Biochemist: The surface this antibody Fv covers on the bacterial AF1514 family protein is mostly one long loop, flanked by strands and a helix. These are the sequences, with the heavy chain (HC) and light chain (LC) each numbered sequentially.

Target: MQNILVSITGTELDFDSARGMAFSLAEKGNKDTSLVAWHDGIKQKHSPCCVRCELGGRPGWEVYGENHQGRLMIIFNDRQYVFIHT

Starting design: VH: QVQLVQSGAEVKKPGASVKVSCKASGYTFTDRYIHWVRQAPGQGLEWMGETNPKDGFTTYNEKFKGKATMTRDTSTSTAYMELSSLRSEDTAVYYCTIYVDDDDAKDYWGQGTLVTVSS VL: DIVMTQTPLSLSVTPGQPASISCRSSQSVLDIFGENFLEWYLQKPGQSPKLLIYKASERASGVPDRFSGSGSGTGFTLKISRVEAEDVGVYYCFQGFESPLTFGGGTKLEIK

Structure prediction before any mutation:
């Protein structure tokens, strides 16, 4: 799974804006891209929870994405928002 | 042989704090989230939050932020949940639980800890 | 937050007769790979809850085949083909798709 690190400064970044940018980046390499997993570090929310994943020191949503066709992990502002795309 | 053993029942007055323990055995403690679930008398189940025992990072149900504090001690394989500023509506049974997917999906629950808050 | 709504709130069943419990989620719990993050639990009187069904339709280890789950997306059903006395308790649906994790309100099963 390839990591893309994005740093946004100068404005407050919100979840919906980050999600849209992640989709646009992912679409460049796969026009049929799908969001597999996400993390909102501000609201402390994520999907999928993967409660039954063996963590190995990583969050369940990250383990899920890696094991379920995750191609790109797009990381905003030091994991403030994270999106895993096919 | 997975087992979660919780601390005993507590009776507290309003305004006090309580710390419930959950000792885990029979699996690698740092491999699974520890979840906390409450059940008020005669009521349903309500998820309170989860802790990644490797680093202690906790995701709270927003309803319980500021009320509950979830921690763990990896050297004793024990998870903790502290409730602060207790009120009568905090009276409930509190469970710790883990979810496993080895051969089949399984869940393991502690026996529950009754916390009673009365004047 | 994903709200899980169960119906009925309770049912009273003659032993040997079927029972059916419905669960509806306010948002889909189906992922892009076709997995439903929907589980069913039974809490027998005086006991901790225990897993019956995961992935909407898969029976957990040791669960009798008279229990079956069905549905996808937002609508799910737990069926008991022939209710036995040991099936008494409260049944909960549960979603593990999006935090916060949420349970349904519960359905109490009693023997007539």
């Amino acid at each position: 799974m390839q990591n893309i690190l994005v740093s946004i400064t100068g404005t407050e970044l919100d979840f919906d804006s980050a999600r849209g940018m992640a989709f646009s980046l992912a679409e460049k390499g796969n026009k049929d891209t799908s969001l597999v997993a996400w993390h909102d570090g501000i609201k402390q929310k994520h999907s999928p929870c993967c409660v039954r994943c063996e963590l190995g020191g990583r969050p369940g949503w990250e383990v899920y994405g890696e094991n379920h066709q995750g191609r790109l992990m797009i990381i905003f502002n030091d994991r403030q928002y994270v999106f895993i795309h096919t | 042989q997975v087992q979660l053993v919780q601390s005993g029942a507590e009776v507290k007055k309003p305004g006090a704090s309580v710390k419930v323990s959950c000792k885990a055995s029979g699996y690698t403690f740092t491999d699974r989230y520890i979840h906390w679930v409450r059940q008020a008398p005669g009521q349903g189940l309500e998820w309170m939050g989860e802790t990644n025992p490797k680093d202690g990072f906790t995701t709270y149900n927003e309803k319980f932020k500021g009320k509950a504090t979830m921690t763990r001690d990896t050297s004793t394989s024990t998870a903790y949940m502290e409730l602060s500023s207790l009120r009568s509506e905090d009276t409930a049974v509190y469970y710790c639980t883990i979810y496993v997917d080895d051969d089949d999906a399984k869940d393991y629950w502690g026996q529950g800890t009754l916390v009673t808050v009365s004047s | 937050d994903i709200v899980m709504t169960q119906t009925p709130l309770s049912l009273s069943v003659t032993p040997g007769q079927p029972a059916s419990i419905s669960c509806r989620s306010s948002q889909s719990v189906l992922d892009i790979f076709g997995e439903n993050f929907l589980e069913w639990y039974l809490q027998k009187p005086g006991q901790s809850p225990k897993l019956l069904i995961y992935k909407a339709s898969e029976r957990a280890s040791g669960v009798p085949d008279r229990f079956s789950g069905s549905g996808s997306g937002t609508g799910f059903t737990l069926k008991i083909s022939r209710v036995e006395a040991e099936d008494v308790g409260v049944y909960y649906c549960f979603q593990g798709f999006e935090s916060p994790l949420t349970f349904g309100g519960g359905t109490k099963l009693e023997i007539k």

Structural biologist: The structures and binding effects are all model predictions, so experiments might show something different.

Biochemist: The first variant combines HC p.Val100Trp/p.Lys106Glu with LC p.Phe37Ser. Val100 grazes target Arg52, Lys106 makes a backbone hydrogen bond to it, and Phe37 lies against target Pro48 and Tyr64. How does the favourability of binding change?

Structural biologist: It is predicted to drop sharply. Both new HC residues bond to Arg52 through their backbones, but Ser37 has no lasting contact. Losing the ring may hurt, though three simultaneous mutations obscure the cause.

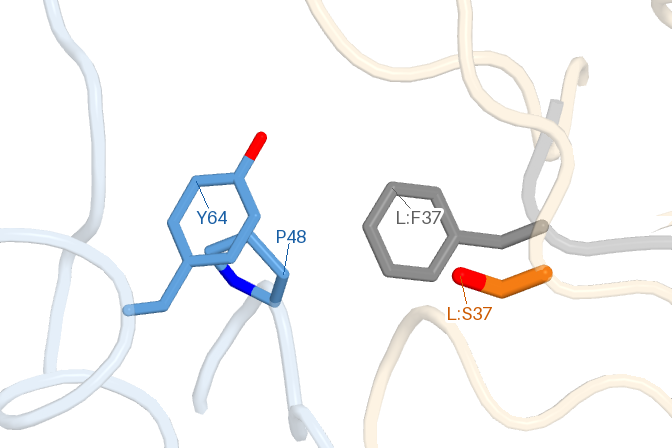
LC p.Phe37Ser beside target Pro48 and Tyr64, with the old side chain gray, the new one orange and target residues blue. Dashes in these pictures mark polar contacts in a single prediction; the text follows the consensus of the predictions, so the two can differ.

Biochemist: HC Phe57 only brushes target Gln44. What is p.Phe57Gln likely to do to binding?

Structural biologist: Enhance it, the model predicts, so this becomes the working design. Gln57 makes no steady contact, which leaves the gain unexplained, though a polar residue may suit an exposed position.

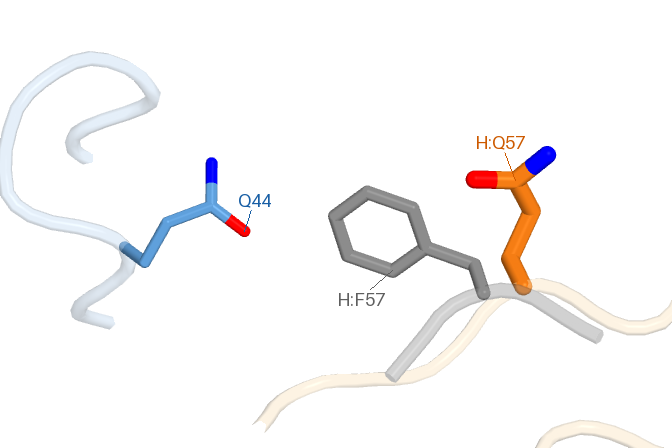
HC p.Phe57Gln near target Gln44.

Biochemist: LC Phe33 nestles among target Val36, Tyr64, His68 and Gln69. Tell me whether p.Phe33Tyr affects binding.

Structural biologist: It doesn't appear to in the prediction. Tyr33 touches His68 and hydrogen-bonds to its backbone but gives up the other contacts, perhaps an even trade. Phe33 stays.

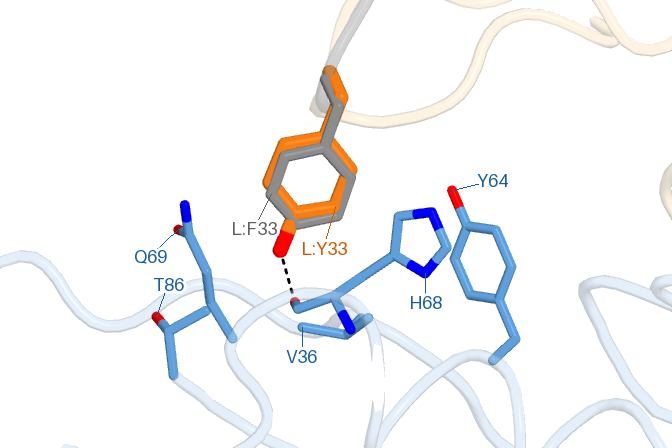
LC p.Phe33Tyr among target Val36, Tyr64, His68 and Gln69.

Biochemist: LC Ser99 sits against target His46 and hydrogen-bonds to its backbone. True or false: p.Ser99Leu binds less tightly than the working design.

Structural biologist: True, it is predicted to bind far less tightly. Leu99 touches target His46 and Cys49, but the hydrogen bonds disappear, even the one between backbones. Leucine has no hydroxyl, and its bulk probably pushes the chains apart.

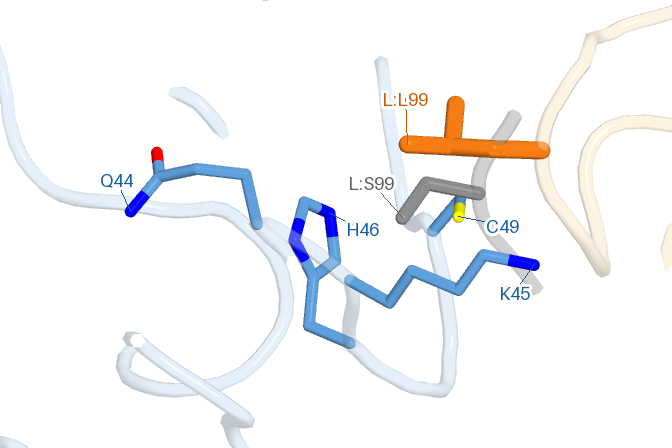
LC p.Ser99Leu near target His46 and Cys49.

Biochemist: HC Asp31 rests against target Glu54, a like charge, and shares a backbone hydrogen bond with target Leu55. Is p.Asp31Ser worth pursuing?

Structural biologist: Not for binding, which is computed to be about unchanged. Ser31 keeps the backbone bond and leaves Glu54, so relief from repulsion may just offset lost packing.

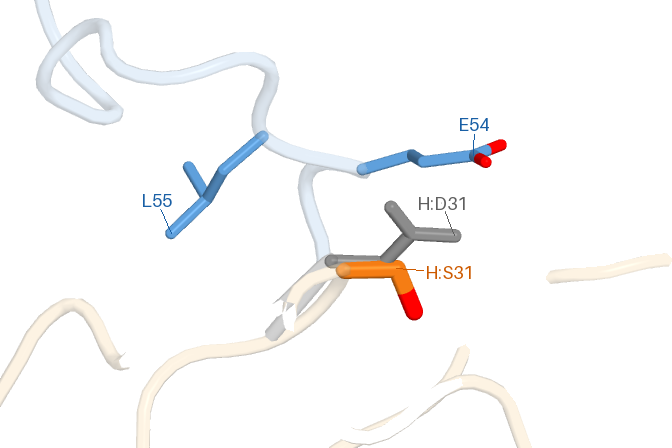
HC p.Asp31Ser beside target Glu54 and Leu55.

Biochemist: Next is HC p.Asp31Pro/p.Tyr99Lys with LC p.Asp31Leu. HC Asp31 meets target Glu54 and Leu55, Tyr99 covers target Val51 and Arg52, and LC Asp31 hydrogen-bonds to target Tyr64. I need something at least as good as the working design. Does this clear the bar?

Structural biologist: No, its predicted binding falls short. Pro31 keeps the backbone bond, while Lys99 puts a positive charge beside Arg52. Leu31 touches target Pro48 and Tyr64, and LC Phe33 and Phe37 both lose Tyr64. Repulsion or that rearrangement could be responsible.

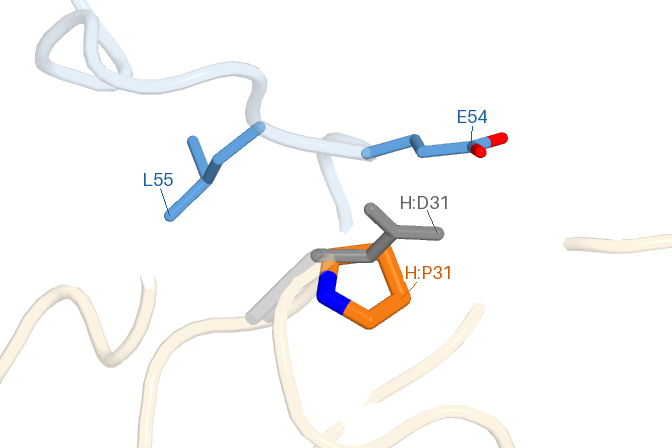
HC p.Asp31Pro beside target Glu54 and Leu55.

Biochemist: Consider HC p.Tyr99Phe/p.Asp101Asn with LC p.Phe33Tyr. Tyr99 and Asp101 both touch target Arg52, and Phe33 has its site around target His68. What happens to the favourability of binding?

Structural biologist: It falls steeply in the model. Phe99 retains only target Val51, Asn101 loses contact, and Tyr33 again bonds to the His68 backbone. Since p.Phe33Tyr alone is neutral, I suspect the HC pair, which removes a hydroxyl and a negative charge near Arg52.

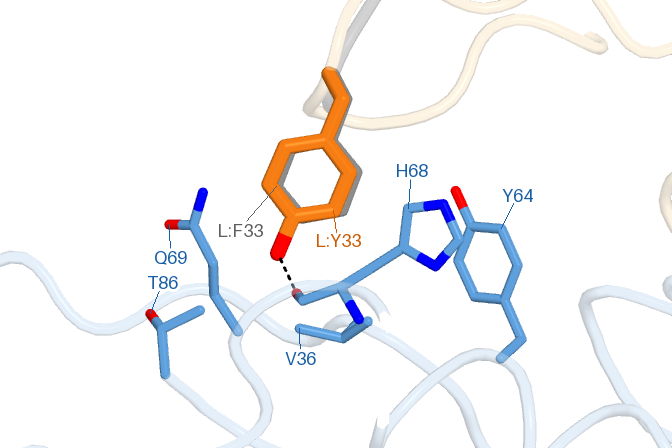
LC p.Phe33Tyr, from the combined variant, among target Val36, Tyr64, His68 and Gln69.

Biochemist: LC Phe37 lies against target Pro48 and Tyr64. What would you expect from p.Phe37Tyr?

Structural biologist: Greatly diminished binding is predicted. Tyr37 leaves Pro48 and only skims Tyr64, and LC Gly96 loses its backbone bond to target Cys49. The site apparently has little room for an added hydroxyl.

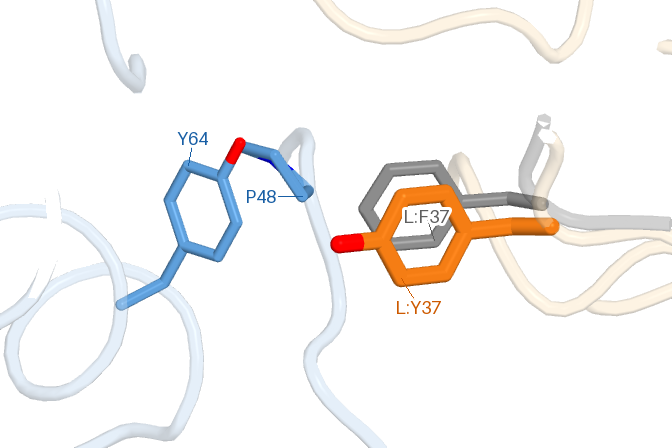
LC p.Phe37Tyr beside target Pro48 and Tyr64.

Biochemist: In HC p.Lys54Tyr/p.Asp55Asn/p.Val100Thr, the original Lys54 touches target Gly57, Asp55 grazes it, and Val100 now has a backbone bond to target Arg52. Do these affect binding?

Structural biologist: They seem to: predicted binding improves, and all three join the working design. Tyr54 covers target Gly56 and Gly57, Asn55 hydrogen-bonds to the Gly57 backbone, and Thr100 keeps the Arg52 bond. Glycines leave their backbone accessible to a ring or an amide, which may help, but no mutation can be credited alone.

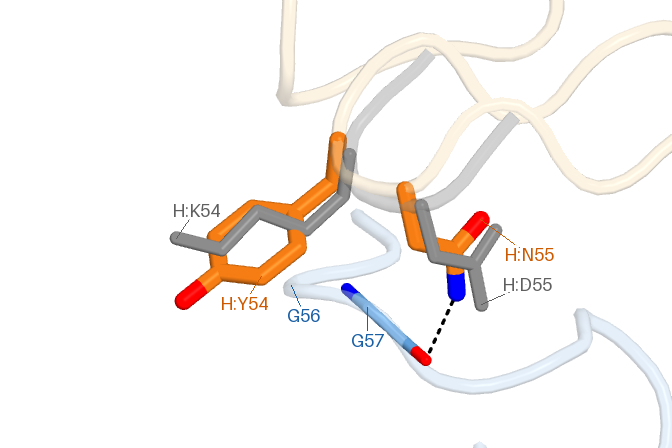
HC p.Lys54Tyr/p.Asp55Asn beside target Gly56 and Gly57.

Biochemist: LC Leu101 contacts target Cys49 and Val51. True or false: p.Leu101Ile weakens binding.

Structural biologist: False; it is modelled as binding more tightly and is carried forward. Ile101 keeps only Cys49, so the contacts don't explain the gain. Its branching may fit the binder's own loop better.

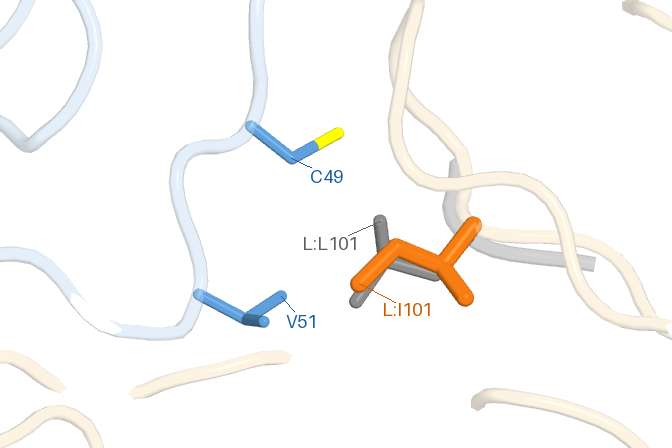
LC p.Leu101Ile near target Cys49 and Val51.

Biochemist: LC Asp31 hydrogen-bonds to target Tyr64. Is p.Asp31Gly worth taking further?

Structural biologist: Not for binding; the prediction hardly moves. Gly31 makes no stable contact, but LC Glu35 picks up a hydrogen bond to Tyr64, possibly compensating.

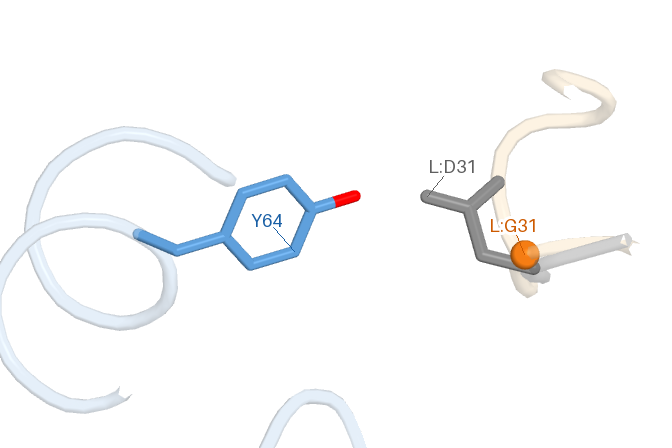
LC p.Asp31Gly near target Tyr64.

Biochemist: LC Glu39 forms a salt bridge with target Arg52. Does p.Glu39Ile at least match the working design?

Structural biologist: No, it is predicted to fall far short. Ile39 doesn't engage the target, and HC Thr100 also loses its bond to Arg52. The acid probably both balances the arginine's charge and positions it for the HC.

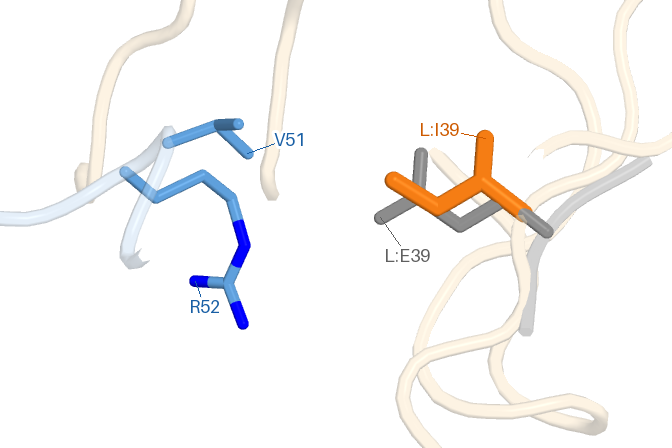
LC p.Glu39Ile near target Val51 and Arg52.

Biochemist: Now HC p.Tyr33Asp/p.Thr100His with LC p.Gly96Arg. Tyr33 touches target Leu55 and Gly60, bonding to the latter's backbone. Thr100 and Gly96 make backbone bonds to target Arg52 and Cys49, respectively. How is the favourability of binding affected?

Structural biologist: The computed favourability goes down a long way. Asp33 retains only Leu55, and His100 scarcely reaches Arg52. Arg96 keeps the Cys49 bond and adds contacts, but brings positive charge close to Arg52. Any of the three could contribute.

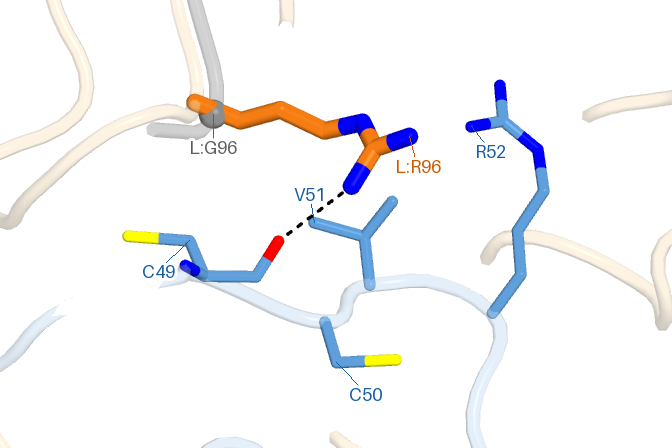
LC p.Gly96Arg near target Cys49, Val51 and Arg52.

Biochemist: HC Tyr54 covers target Gly56 and Gly57. What is p.Tyr54His likely to do?

Structural biologist: Likely nothing to predicted binding. His54 touches only Gly57, suggesting that the Gly56 contact matters little.

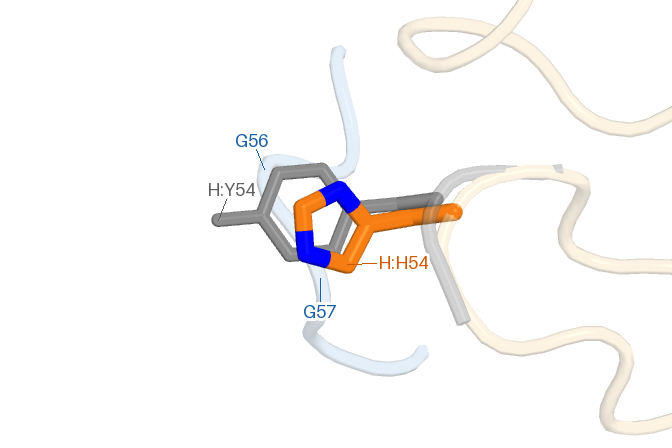
HC p.Tyr54His beside target Gly56 and Gly57.

Biochemist: Tell me whether replacing that same tyrosine through HC p.Tyr54Thr affects binding.

Structural biologist: Not appreciably, according to the model. Thr54 still reaches target Gly57, so a ring seems unnecessary here. The working design keeps Tyr54.

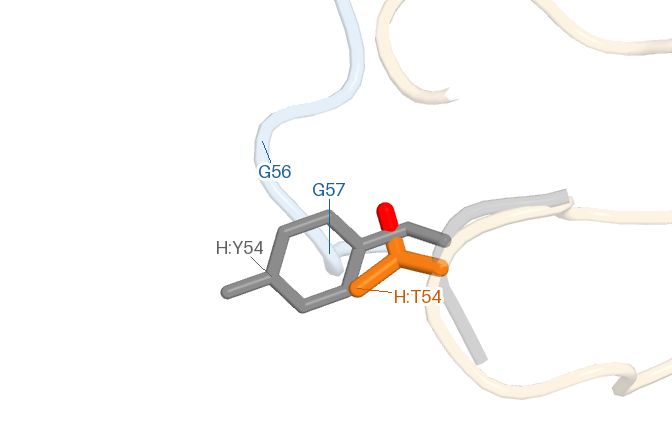
HC p.Tyr54Thr beside target Gly56 and Gly57.

Biochemist: Return to LC Phe37, against target Pro48 and Tyr64. True or false: p.Phe37Gly binds less tightly.

Structural biologist: True, weaker binding is predicted. Gly37 has no side chain to reach either residue. Together with the tyrosine result, this suggests a snug nonpolar site that phenylalanine fills well.

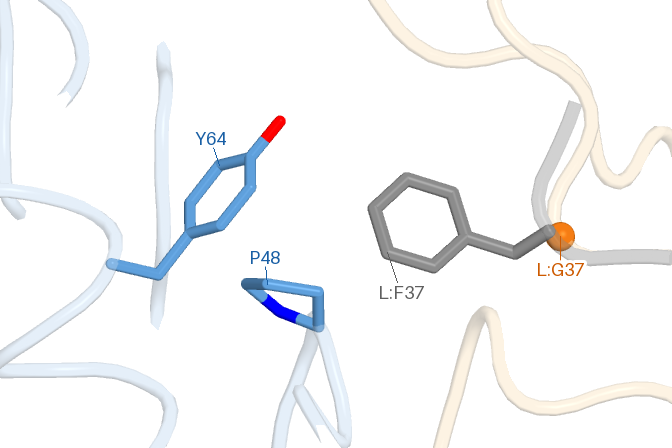
LC p.Phe37Gly beside target Pro48 and Tyr64.

Biochemist: LC Glu35 makes only glancing contact with target Tyr64 in the working design. Is p.Glu35Gly worth pursuing?

Structural biologist: Not for binding, which is expected to stay about level. Gly35 has no steady contact, and the glutamate probably contributes little while LC Asp31 holds Tyr64.

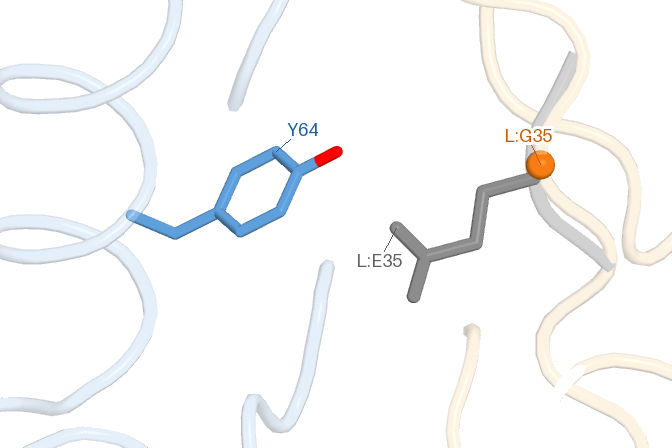
LC p.Glu35Gly near target Tyr64.

Biochemist: Which design comes out best overall?

Structural biologist: The one carrying HC p.Lys54Tyr/p.Asp55Asn/p.Phe57Gln/p.Val100Thr and LC p.Leu101Ile. It is predicted to bind far better than the starting design, and its interface is modelled with confidence.

Final design: VH: QVQLVQSGAEVKKPGASVKVSCKASGYTFTDRYIHWVRQAPGQGLEWMGETNPYNGQTTYNEKFKGKATMTRDTSTSTAYMELSSLRSEDTAVYYCTIYTDDDDAKDYWGQGTLVTVSS VL: DIVMTQTPLSLSVTPGQPASISCRSSQSVLDIFGENFLEWYLQKPGQSPKLLIYKASERASGVPDRFSGSGSGTGFTLKISRVEAEDVGVYYCFQGFESPITFGGGTKLEIK

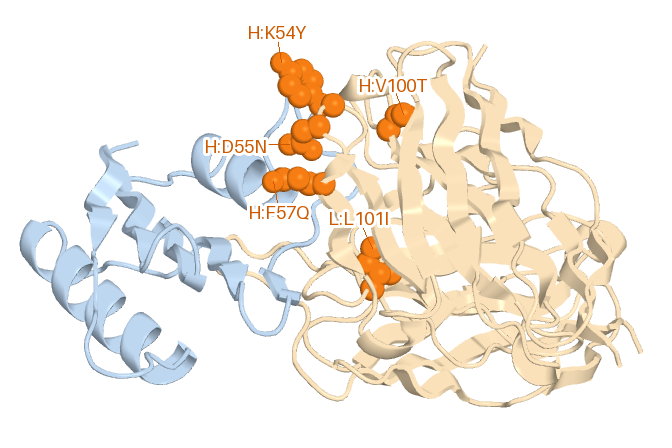
The whole final complex, with the target pale blue, the binder pale orange and side chains that differ from the start as orange spheres.

Biochemist: So what does this target want from a binder?

Structural biologist: The predictions favor an acid at LC 39 to pair with target Arg52, phenylalanine at LC 37 against target Pro48 and Tyr64, and a small hydrogen-bonding serine at LC 99 beside target His46. Single mutations support each of these. Combined variants suggest, less firmly, keeping HC Tyr99 and Asp101 around Arg52, HC Tyr33 against target Gly60, and LC Gly96 beside target Cys49.

They also favor glutamine at HC 57, isoleucine at LC 101 and, as a group, HC Tyr54, Asn55 and Thr100. HC 31 and 54 and LC 31, 33 and 35 tolerate the substitutions tested singly. Avoid losing the salt bridge to Arg52, adding nonpolar bulk at LC 99, and removing or enlarging the LC 37 ring. Positive charge near Arg52 is probably best avoided too, though it appears only alongside other mutations.